# Fitting a minibinder to 6-phosphogluconolactonase

This site on 6-phosphogluconolactonase poses a mixed chemical problem: strands rich in hydrophobic side chains lie beside loops bearing charges and polar backbone groups. A binder must displace water from both kinds of surface and compensate for the hydrogen bonds lost.

Target sequence: MCCCWVTLSLRLLQTHLLSRLPIPDSQVITINPQLPVEEAAEDYAKKLRQAFQGDSVPVFDLLILGVGPDGHTCSLFPDHPLLQEREKIVAPISDSPKPPPQRVTLTLPVLNAARTVIFVATGEGKAAVLKRILEDKEENPLPAALVQPHTGKLCWFLDEAAAGLLTVPFEKHSTL

Starting minibinder, 67 residues: QRELPIFIFGHDILDGAPPGSRPSVTIDLRVSRNSQGNIDLDVDQVIDVDGRVTPFRFRYTHPDENQ

Computed backbone of the complex, before any changes:
């Protein structure tokens, strides 16, 4: 069974005035978990190309990404050959170093084409890797450090525990 | 209104949970236009790992360059 389960619960609140139309379900594109991983990747890529109406790299306005304690993002792991993928927009992985071994991932061309990338990381279990990503200049960068949108914006949002080893100032956005 | 194609990869957000646990994440995203004409994105993330709840809340303001 391939389980790159990423089902995103996204609740969009528009608070005024509106009468604005609710966000239609057709704007939510998810991976089909009933397909084998290779077919799931191909199916998701087709859905994205249809939504963006083209064969080129889809340009997201916003990506909200996490980061693992090993520095992976999406299912792009350190030293994995998929870091070199430049042709596919969505790729299967069958040898993920973390369970489940079968996953579906966006590729670096898609991540770096986005207009804005937001990374969210919380908890002290992320502190060491964030020090490496944000403050060390490593010869072999971790996958999250390879996400550098060429024409877009990159932001990191961290709680205090995740930021605990950083020496640079960061803006606090929590209100309580 | 221009639609914002948004992608969230929840597995990354949940990584680091103990093996055999059932982690979940809920992201509540509120989009509004602020008084400067830019777009405020209020993000309310809640991670639940077997009853251990960790909230995290922040605002990102996206410049509306296309108006």
């Amino acid at each position: 069974m391939c389980c790159c389960w990423v089902t995103l619960s996204l609740r969009l609140l528009q608070t005024h005035l509106l009468s604005r139309l609710p966000i239609p379900d057709s704007q939510v594109i998810t991976i089909n978990p009933q397909l084998p991983v290779e077919e799931a990747a191909e199916d998701y890529a087709k859905k994205l190309r249809q939504a963006f109406q083209g064969d080129s790299v889809p340009v997201f306005d916003l990506l909200i990404l996490g980061v693992g304690p090993d520095g992976h993002t999406c299912s792009l792991f350190p030293d994995h050959p998929l870091l070199q993928e430049r042709e596919k927009i969505v790729a299967p992985i069958s040898d993920s170093p973390k369970p489940p071994p079968q996953r579906v991932t966006l590729t670096l061309p898609v991540l770096n084409a986005a207009r804005t990338v937001i990374f969210v990381a919380t908890g002290e279990g992320k502190a060491a890797v964030l020090k490496r990503i944000l403050e060390d200049k490593e010869e072999n960068p971790l996958p999250a450090a390879l996400v550098q949108p060429h024409t877009g914006k990159l932001c990191w949002f961290l709680d205090e525990a995740a930021a605990g080893l950083l020496t640079v100032p960061f803006e606090k956005h929590s209100t309580l | 209104q221009r639609e914002l194609p948004i992608f969230i990869f929840g597995h990354d957000i949940l990584d680091g949970a103990p093996p055999g646990s059932r982690p979940s994440v809920t992201i509540d995203l509120r989009v509004s236009r602020n008084s400067q004409g830019n777009i405020d994105l209020d993000v309310d993330q809640v991670i639940d790992v077997d009853g251990r709840v960790t909230p995290f809340r922040f605002r990102y303001t996206h410049p509306d360059e296309n108006q």

All structures and binding outcomes here are computed rather than measured. Each trial swaps binder residues in the baseline, the best design so far, and is compared with it.

## Trial 1

Problem: What does F9N do in strand 1?

Solution: Computed binding goes down sharply. Binder Phe9 touches target Cys74 and pairs its backbone with target Ile64. The variant cannot be placed reliably, so the cause remains uncertain. The baseline stands.

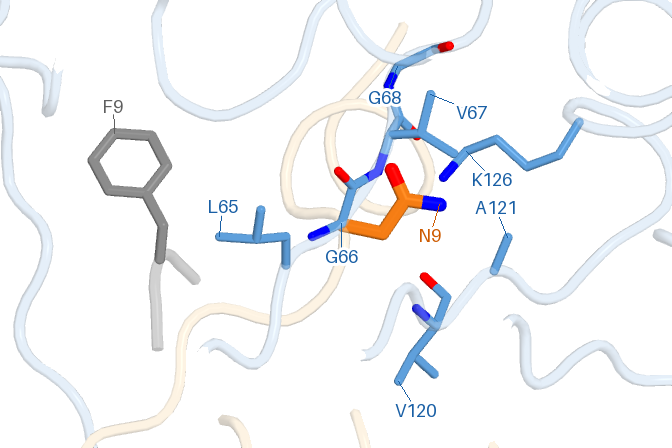
F9N overlaid on the earlier pose, with the old side chain gray, the new one orange, and target residues including Leu65, Gly66 and Val120 blue. Only one of the repeated predictions is pictured each time, with dashes for its possible hydrogen bonds; the text counts only contacts that most of the models share.

## Trial 2

Problem: How does H62F fare in strand 4?

Solution: Predicted affinity increases, and the swap is kept. Binder His62 only grazes target Thr116, whereas Phe62 rests against target Leu62. A nonpolar ring probably suits that leucine, although binder Ile8 loses contact with target Leu8.

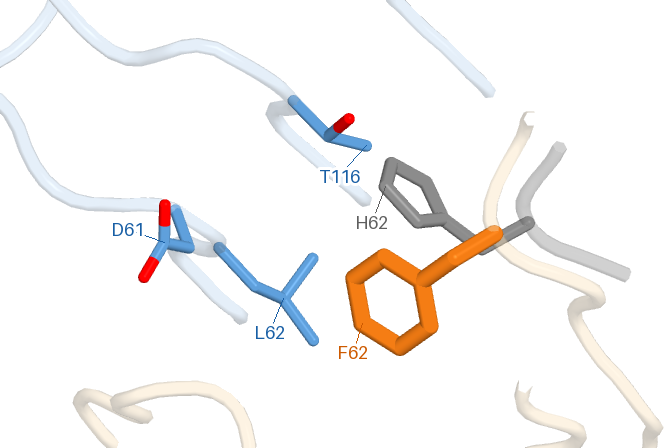
H62F beside target Asp61, Leu62 and Thr116.

## Trial 3

Problem: What follows from V31P in strand 2?

Solution: The swap is expected to hurt badly and is dropped. Neither residue contacts the target consistently, but the binder shifts and its Asp12 loses hydrogen bonds to target Gly66 and Thr73. Proline, lacking a backbone NH, may distort the strand.

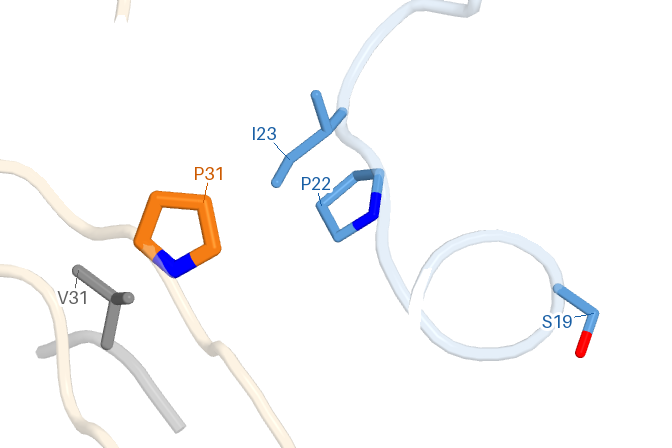
V31P with target Ser19, Pro22 and Ile23.

## Trial 4

Problem: What is the effect of Q45I in strand 3?

Solution: Predicted binding is improved, giving a new baseline. Binder Gln45 skims target Val120 and Thr122; Ile45 meets target Ile64, a plausible hydrophobic match. The binder also moves, bringing its Ile13 against target Val120, while its Asp12 trades hydrogen bonds with target Gly66 and Thr73 for His72 and Lys126.

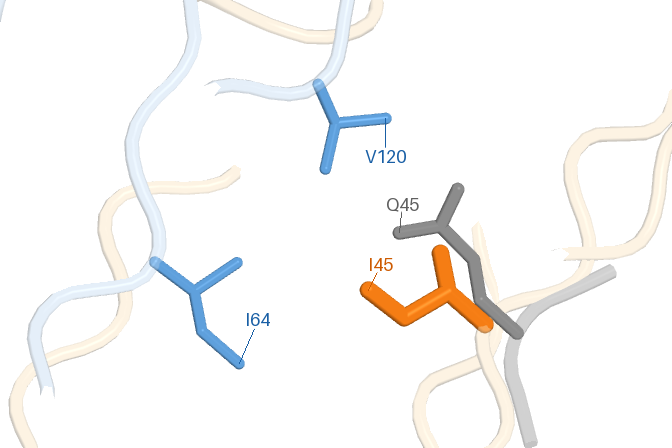
Q45I near target Ile64 and Val120, with the old binder overlaid on the new pose.

## Trial 5

Problem: Does P55R in strand 4 change anything?

Solution: Computed binding goes up, and the swap carries forward. Binder Pro55 has no lasting target contact, but Arg55 reaches target Leu176. Arginine's long hydrocarbon stem may contribute, as may removing proline from a strand.

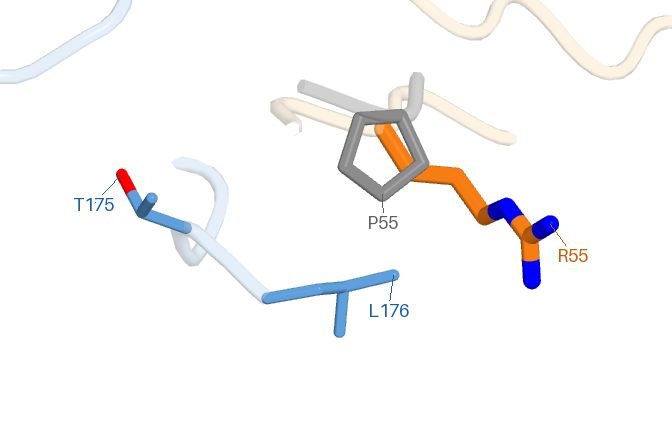
P55R with target Thr175 and Leu176.

## Trial 6

Problem: What happens with D12M in helix 1?

Solution: Predicted affinity decreases steeply, so binder Asp12 stays. It hydrogen-bonds to target His72, Lys126 and the Cys74 backbone, whereas methionine merely brushes the surface. The binder shifts, and its Pro5 loses backbone pairing with target Asp61. These loops apparently favor a short, polar partner.

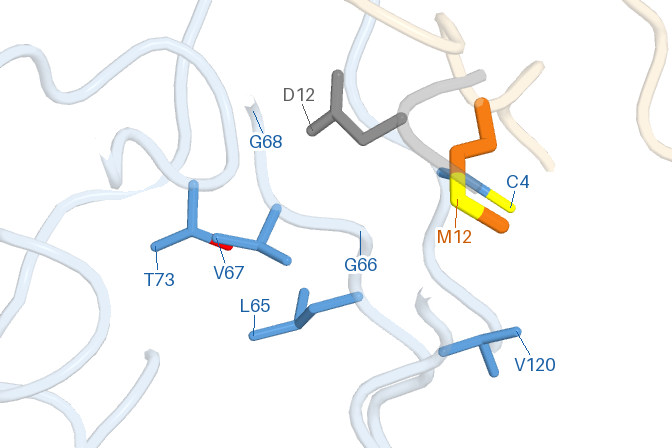
D12M near target Leu65, Gly66, Thr73 and Val120.

## Trial 7

Problem: How do G16H in a loop and D28W in strand 2 fare together?

Solution: The pair is predicted to be strongly deleterious and is discarded. Binder Gly16 lies just within reach of target Pro69 and Gly125, and binder Asp28 forms a salt bridge with target Arg20. Crowding or lost charge could matter, but no dependable pose emerges and neither swap is isolated.

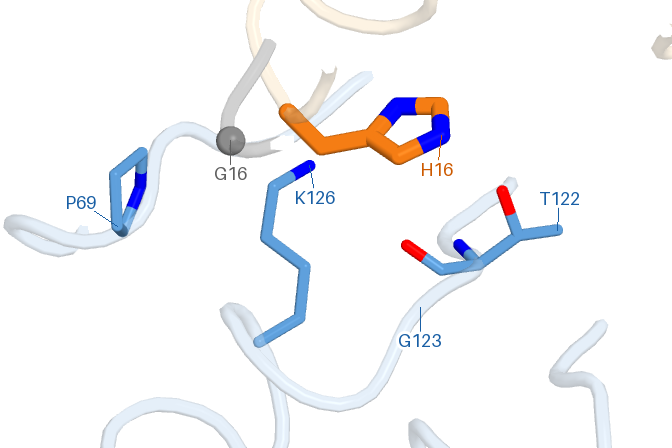
G16H with target Pro69, Thr122 and Lys126.

## Trial 8

Problem: What about T26I in strand 2 with F62H in strand 4?

Solution: Predicted binding is essentially unchanged, and neither is kept. Binder Ile26 leans on target Arg20, which threonine hardly reaches. Binder position 62 exchanges its current partner, target Asp61, for Arg115. Given trial 2, opposing effects may cancel.

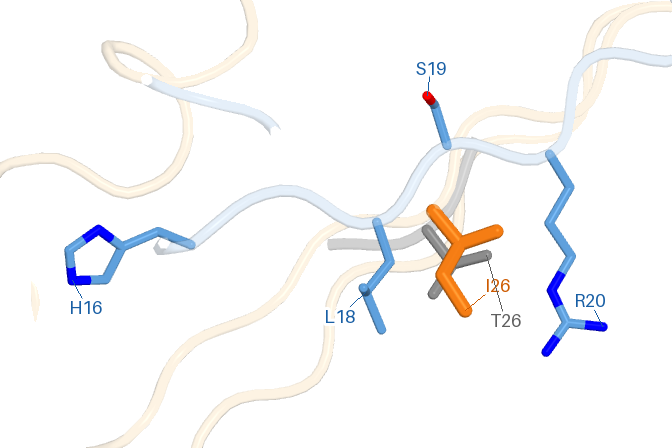
T26I beside target His16 and Arg20.

## Trial 9

Problem: What does F9N in strand 1 do alongside H11E in helix 1?

Solution: The pair is predicted to be beneficial and joins the baseline. Binder Asn9 retains the backbone bond to target Ile64 but gives up the ring's contacts with target Trp5, Thr7 and Cys74. Binder Glu11 grazes target His16, where His11 has no steady partner. These contacts do not explain the gain. Both the baseline and the companion swap differ from trial 1, so neither swap earns the credit alone.

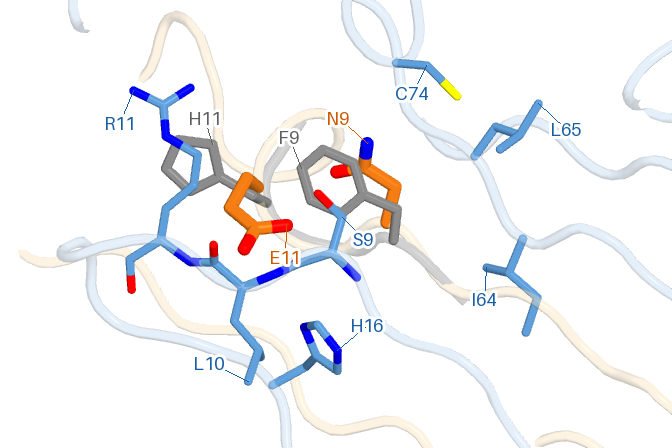
F9N and H11E with target His16, Ile64 and Cys74.

## Trial 10

Problem: What does removing a hydroxyl through Y60F do in strand 4?

Solution: Computed binding holds about level, so binder Tyr60 remains. Phenylalanine keeps target Thr116 and exchanges Ile118 for Leu62 and Leu176, suggesting comparable packing and a dispensable hydroxyl.

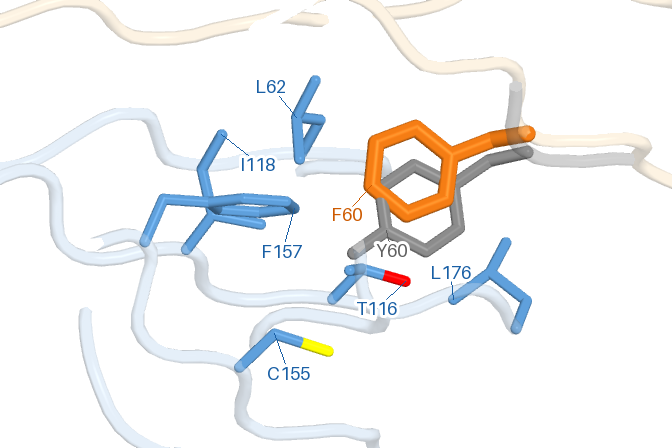
Y60F among target Leu62, Thr116, Ile118 and Leu176.

## Trial 11

Problem: How does I8Y fare in strand 1?

Solution: The swap is predicted to be neutral and is left out. Like binder Ile8, tyrosine contacts target Ile64, and it also reaches target Val6 and Leu8. The broader hydrophobic coverage brings no evident advantage.

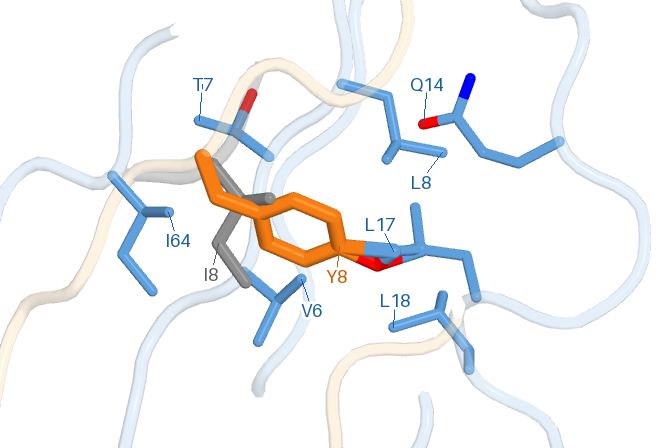
I8Y beside target Val6, Leu8 and Ile64.

## Trial 12

Problem: What comes of F7W in strand 1?

Solution: Predicted affinity stays about the same, and binder Phe7 is retained. Both rings nestle among target Phe60, Leu63, Leu65, Cys74 and Leu106, with backbone pairing intact. Tryptophan also touches target Thr7 and hydrogen-bonds to target Tyr44, perhaps just replacing a bond to water.

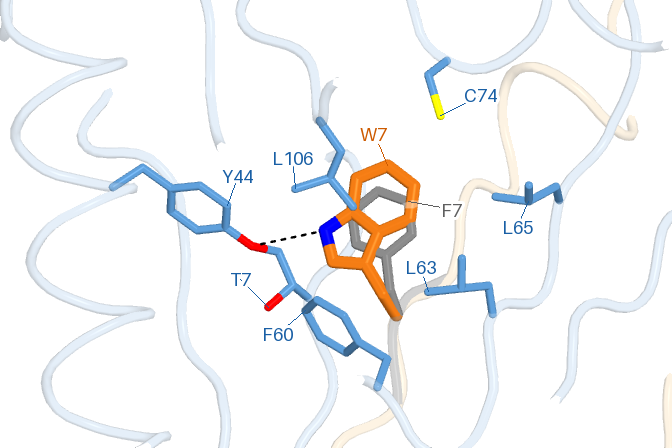
F7W among target Tyr44, Phe60, Leu63 and Leu106.

## Trial 13

Problem: What results from V25L in strand 2 plus Y60L in strand 4?

Solution: Together they are expected to help, and both are adopted. Binder position 25 has no steady target contact either way. Binder Leu60 settles on target Leu62 instead of Thr116 and Ile118, and binder Pro5 gains a backbone bond to that same leucine. Hydrophobic fit may improve, though the swaps' contributions cannot be separated.

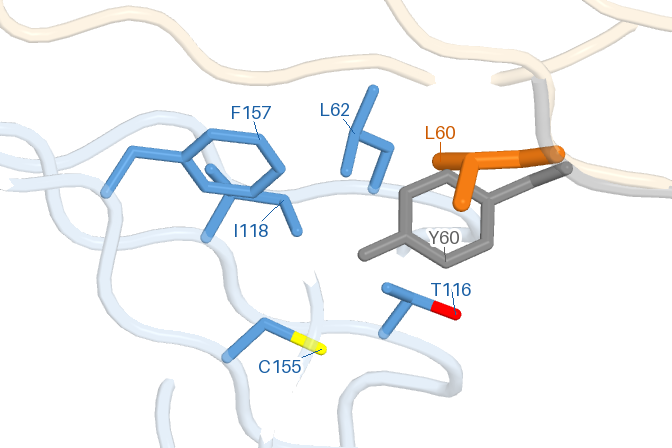
Y60L near target Leu62, Thr116 and Ile118.

## Trial 14

Problem: How do D12G in helix 1 and F56Y in strand 4 combine?

Solution: Predicted binding is reduced; the baseline stands. In a shifted pose, binder Gly12 lacks aspartate's hydrogen bonds to target His72 and Cys74. Binder Tyr56 leaves target Thr122 but bonds to the backbone of target Leu158 and Asp159. Losing aspartate is a plausible cause given trial 6, though tyrosine may contribute.

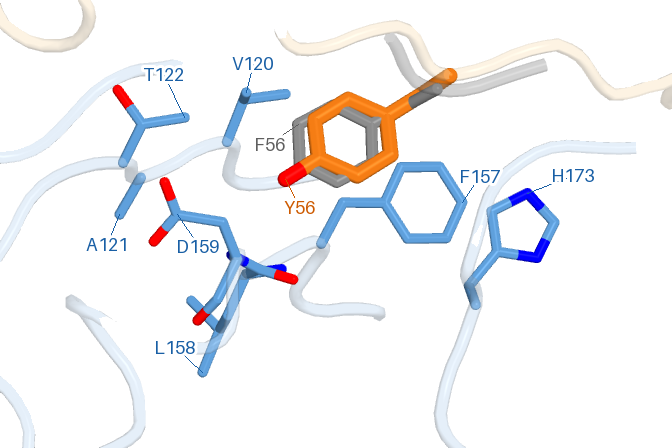
F56Y with target Val120, Phe157, Leu158 and Asp159.

## Trial 15

Problem: What about I27W in strand 2 with L41F in strand 3?

Solution: Computed binding goes down, and both are set aside. Binder Trp27 loses isoleucine's contact with target Ile64. Binder Phe41 engages target Leu10 and Leu62, where leucine only skims the latter. The pose moves, possibly to accommodate the combined bulk.

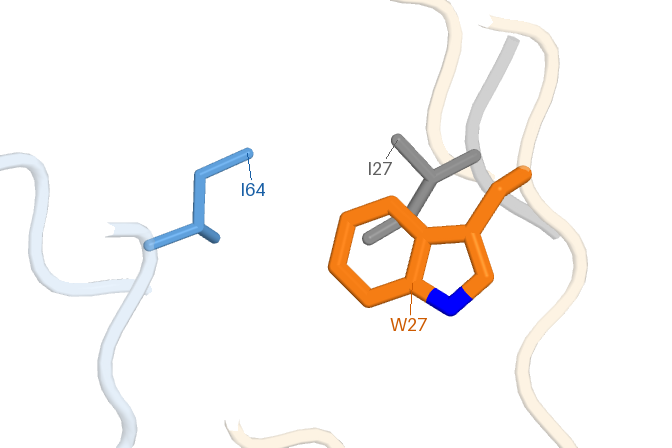
I27W with target Ile64.

## Trial 16

Problem: What does reversing a loop charge through R22E do?

Solution: Predicted affinity is much the same, so binder Arg22 stays. Neither side chain makes lasting contact with the target, which probably explains the tolerance.

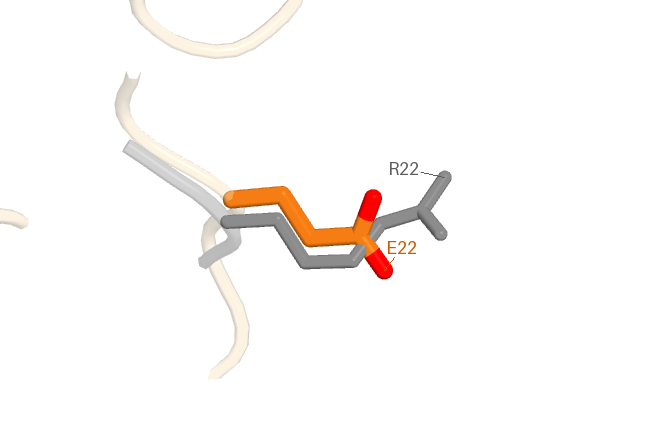
R22E, with no target residue near enough to draw.

## Trial 17

Problem: What is the effect of I13N in helix 1?

Solution: Predicted binding is greatly reduced, and the swap is rejected. Binder Ile13 covers target Leu65, Gly66 and Val120, and its backbone bonds to target Lys126. Asparagine keeps only Val120; its polar amide seems poorly suited to this hydrophobic patch.

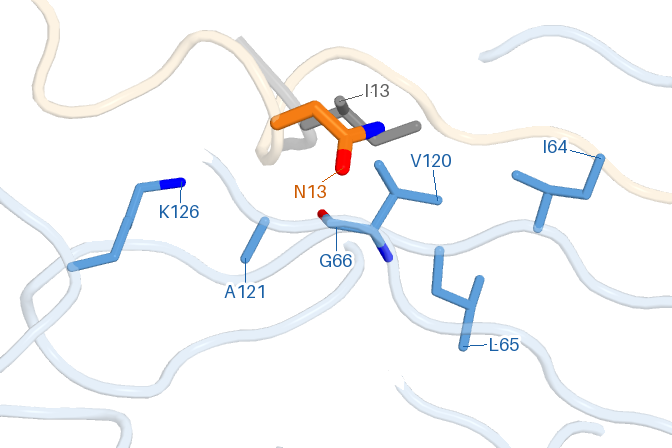
I13N near target Leu65, Gly66, Val120 and Lys126.

## What this target wants

The best design, from trial 13, carries F9N, H11E, V25L, Q45I, P55R, Y60L and H62F. Its predicted binding is far better than the start's.

Final sequence: QRELPIFINGEDILDGAPPGSRPSLTIDLRVSRNSQGNIDLDVDIVIDVDGRVTRFRFRLTFPDENQ

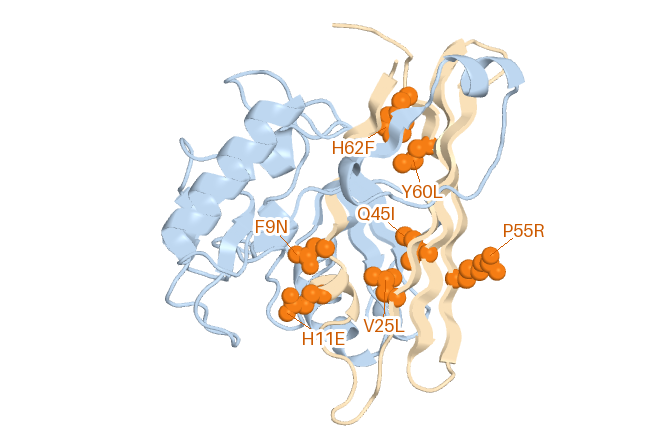
The final complex, with the target pale blue, the binder pale orange and side chains changed from the start as orange spheres.

The predictions favor a binder strand whose positions 5, 7 and 9 pair with the target backbone at Asp61, Leu62 and Ile64, with an aromatic ring at 7. In the binder helix, they favor aspartate at 12 for hydrogen bonding and hydrophobic isoleucine at 13.

Binder Phe56 and Phe58 cover the patch around target Phe157, though neither is tested alone. Nonpolar residues are favored at binder positions 45, 60 and 62, and arginine over proline at 55, although 45 and 55 are not among the final contacts.

The predictions argue against proline at binder position 31, losing the carboxylate at 12, a polar amide at 13, and the pairs G16H with D28W and I27W with L41F. Asparagine at 9 depends on its context, and extra contacts alone do not ensure higher predicted affinity.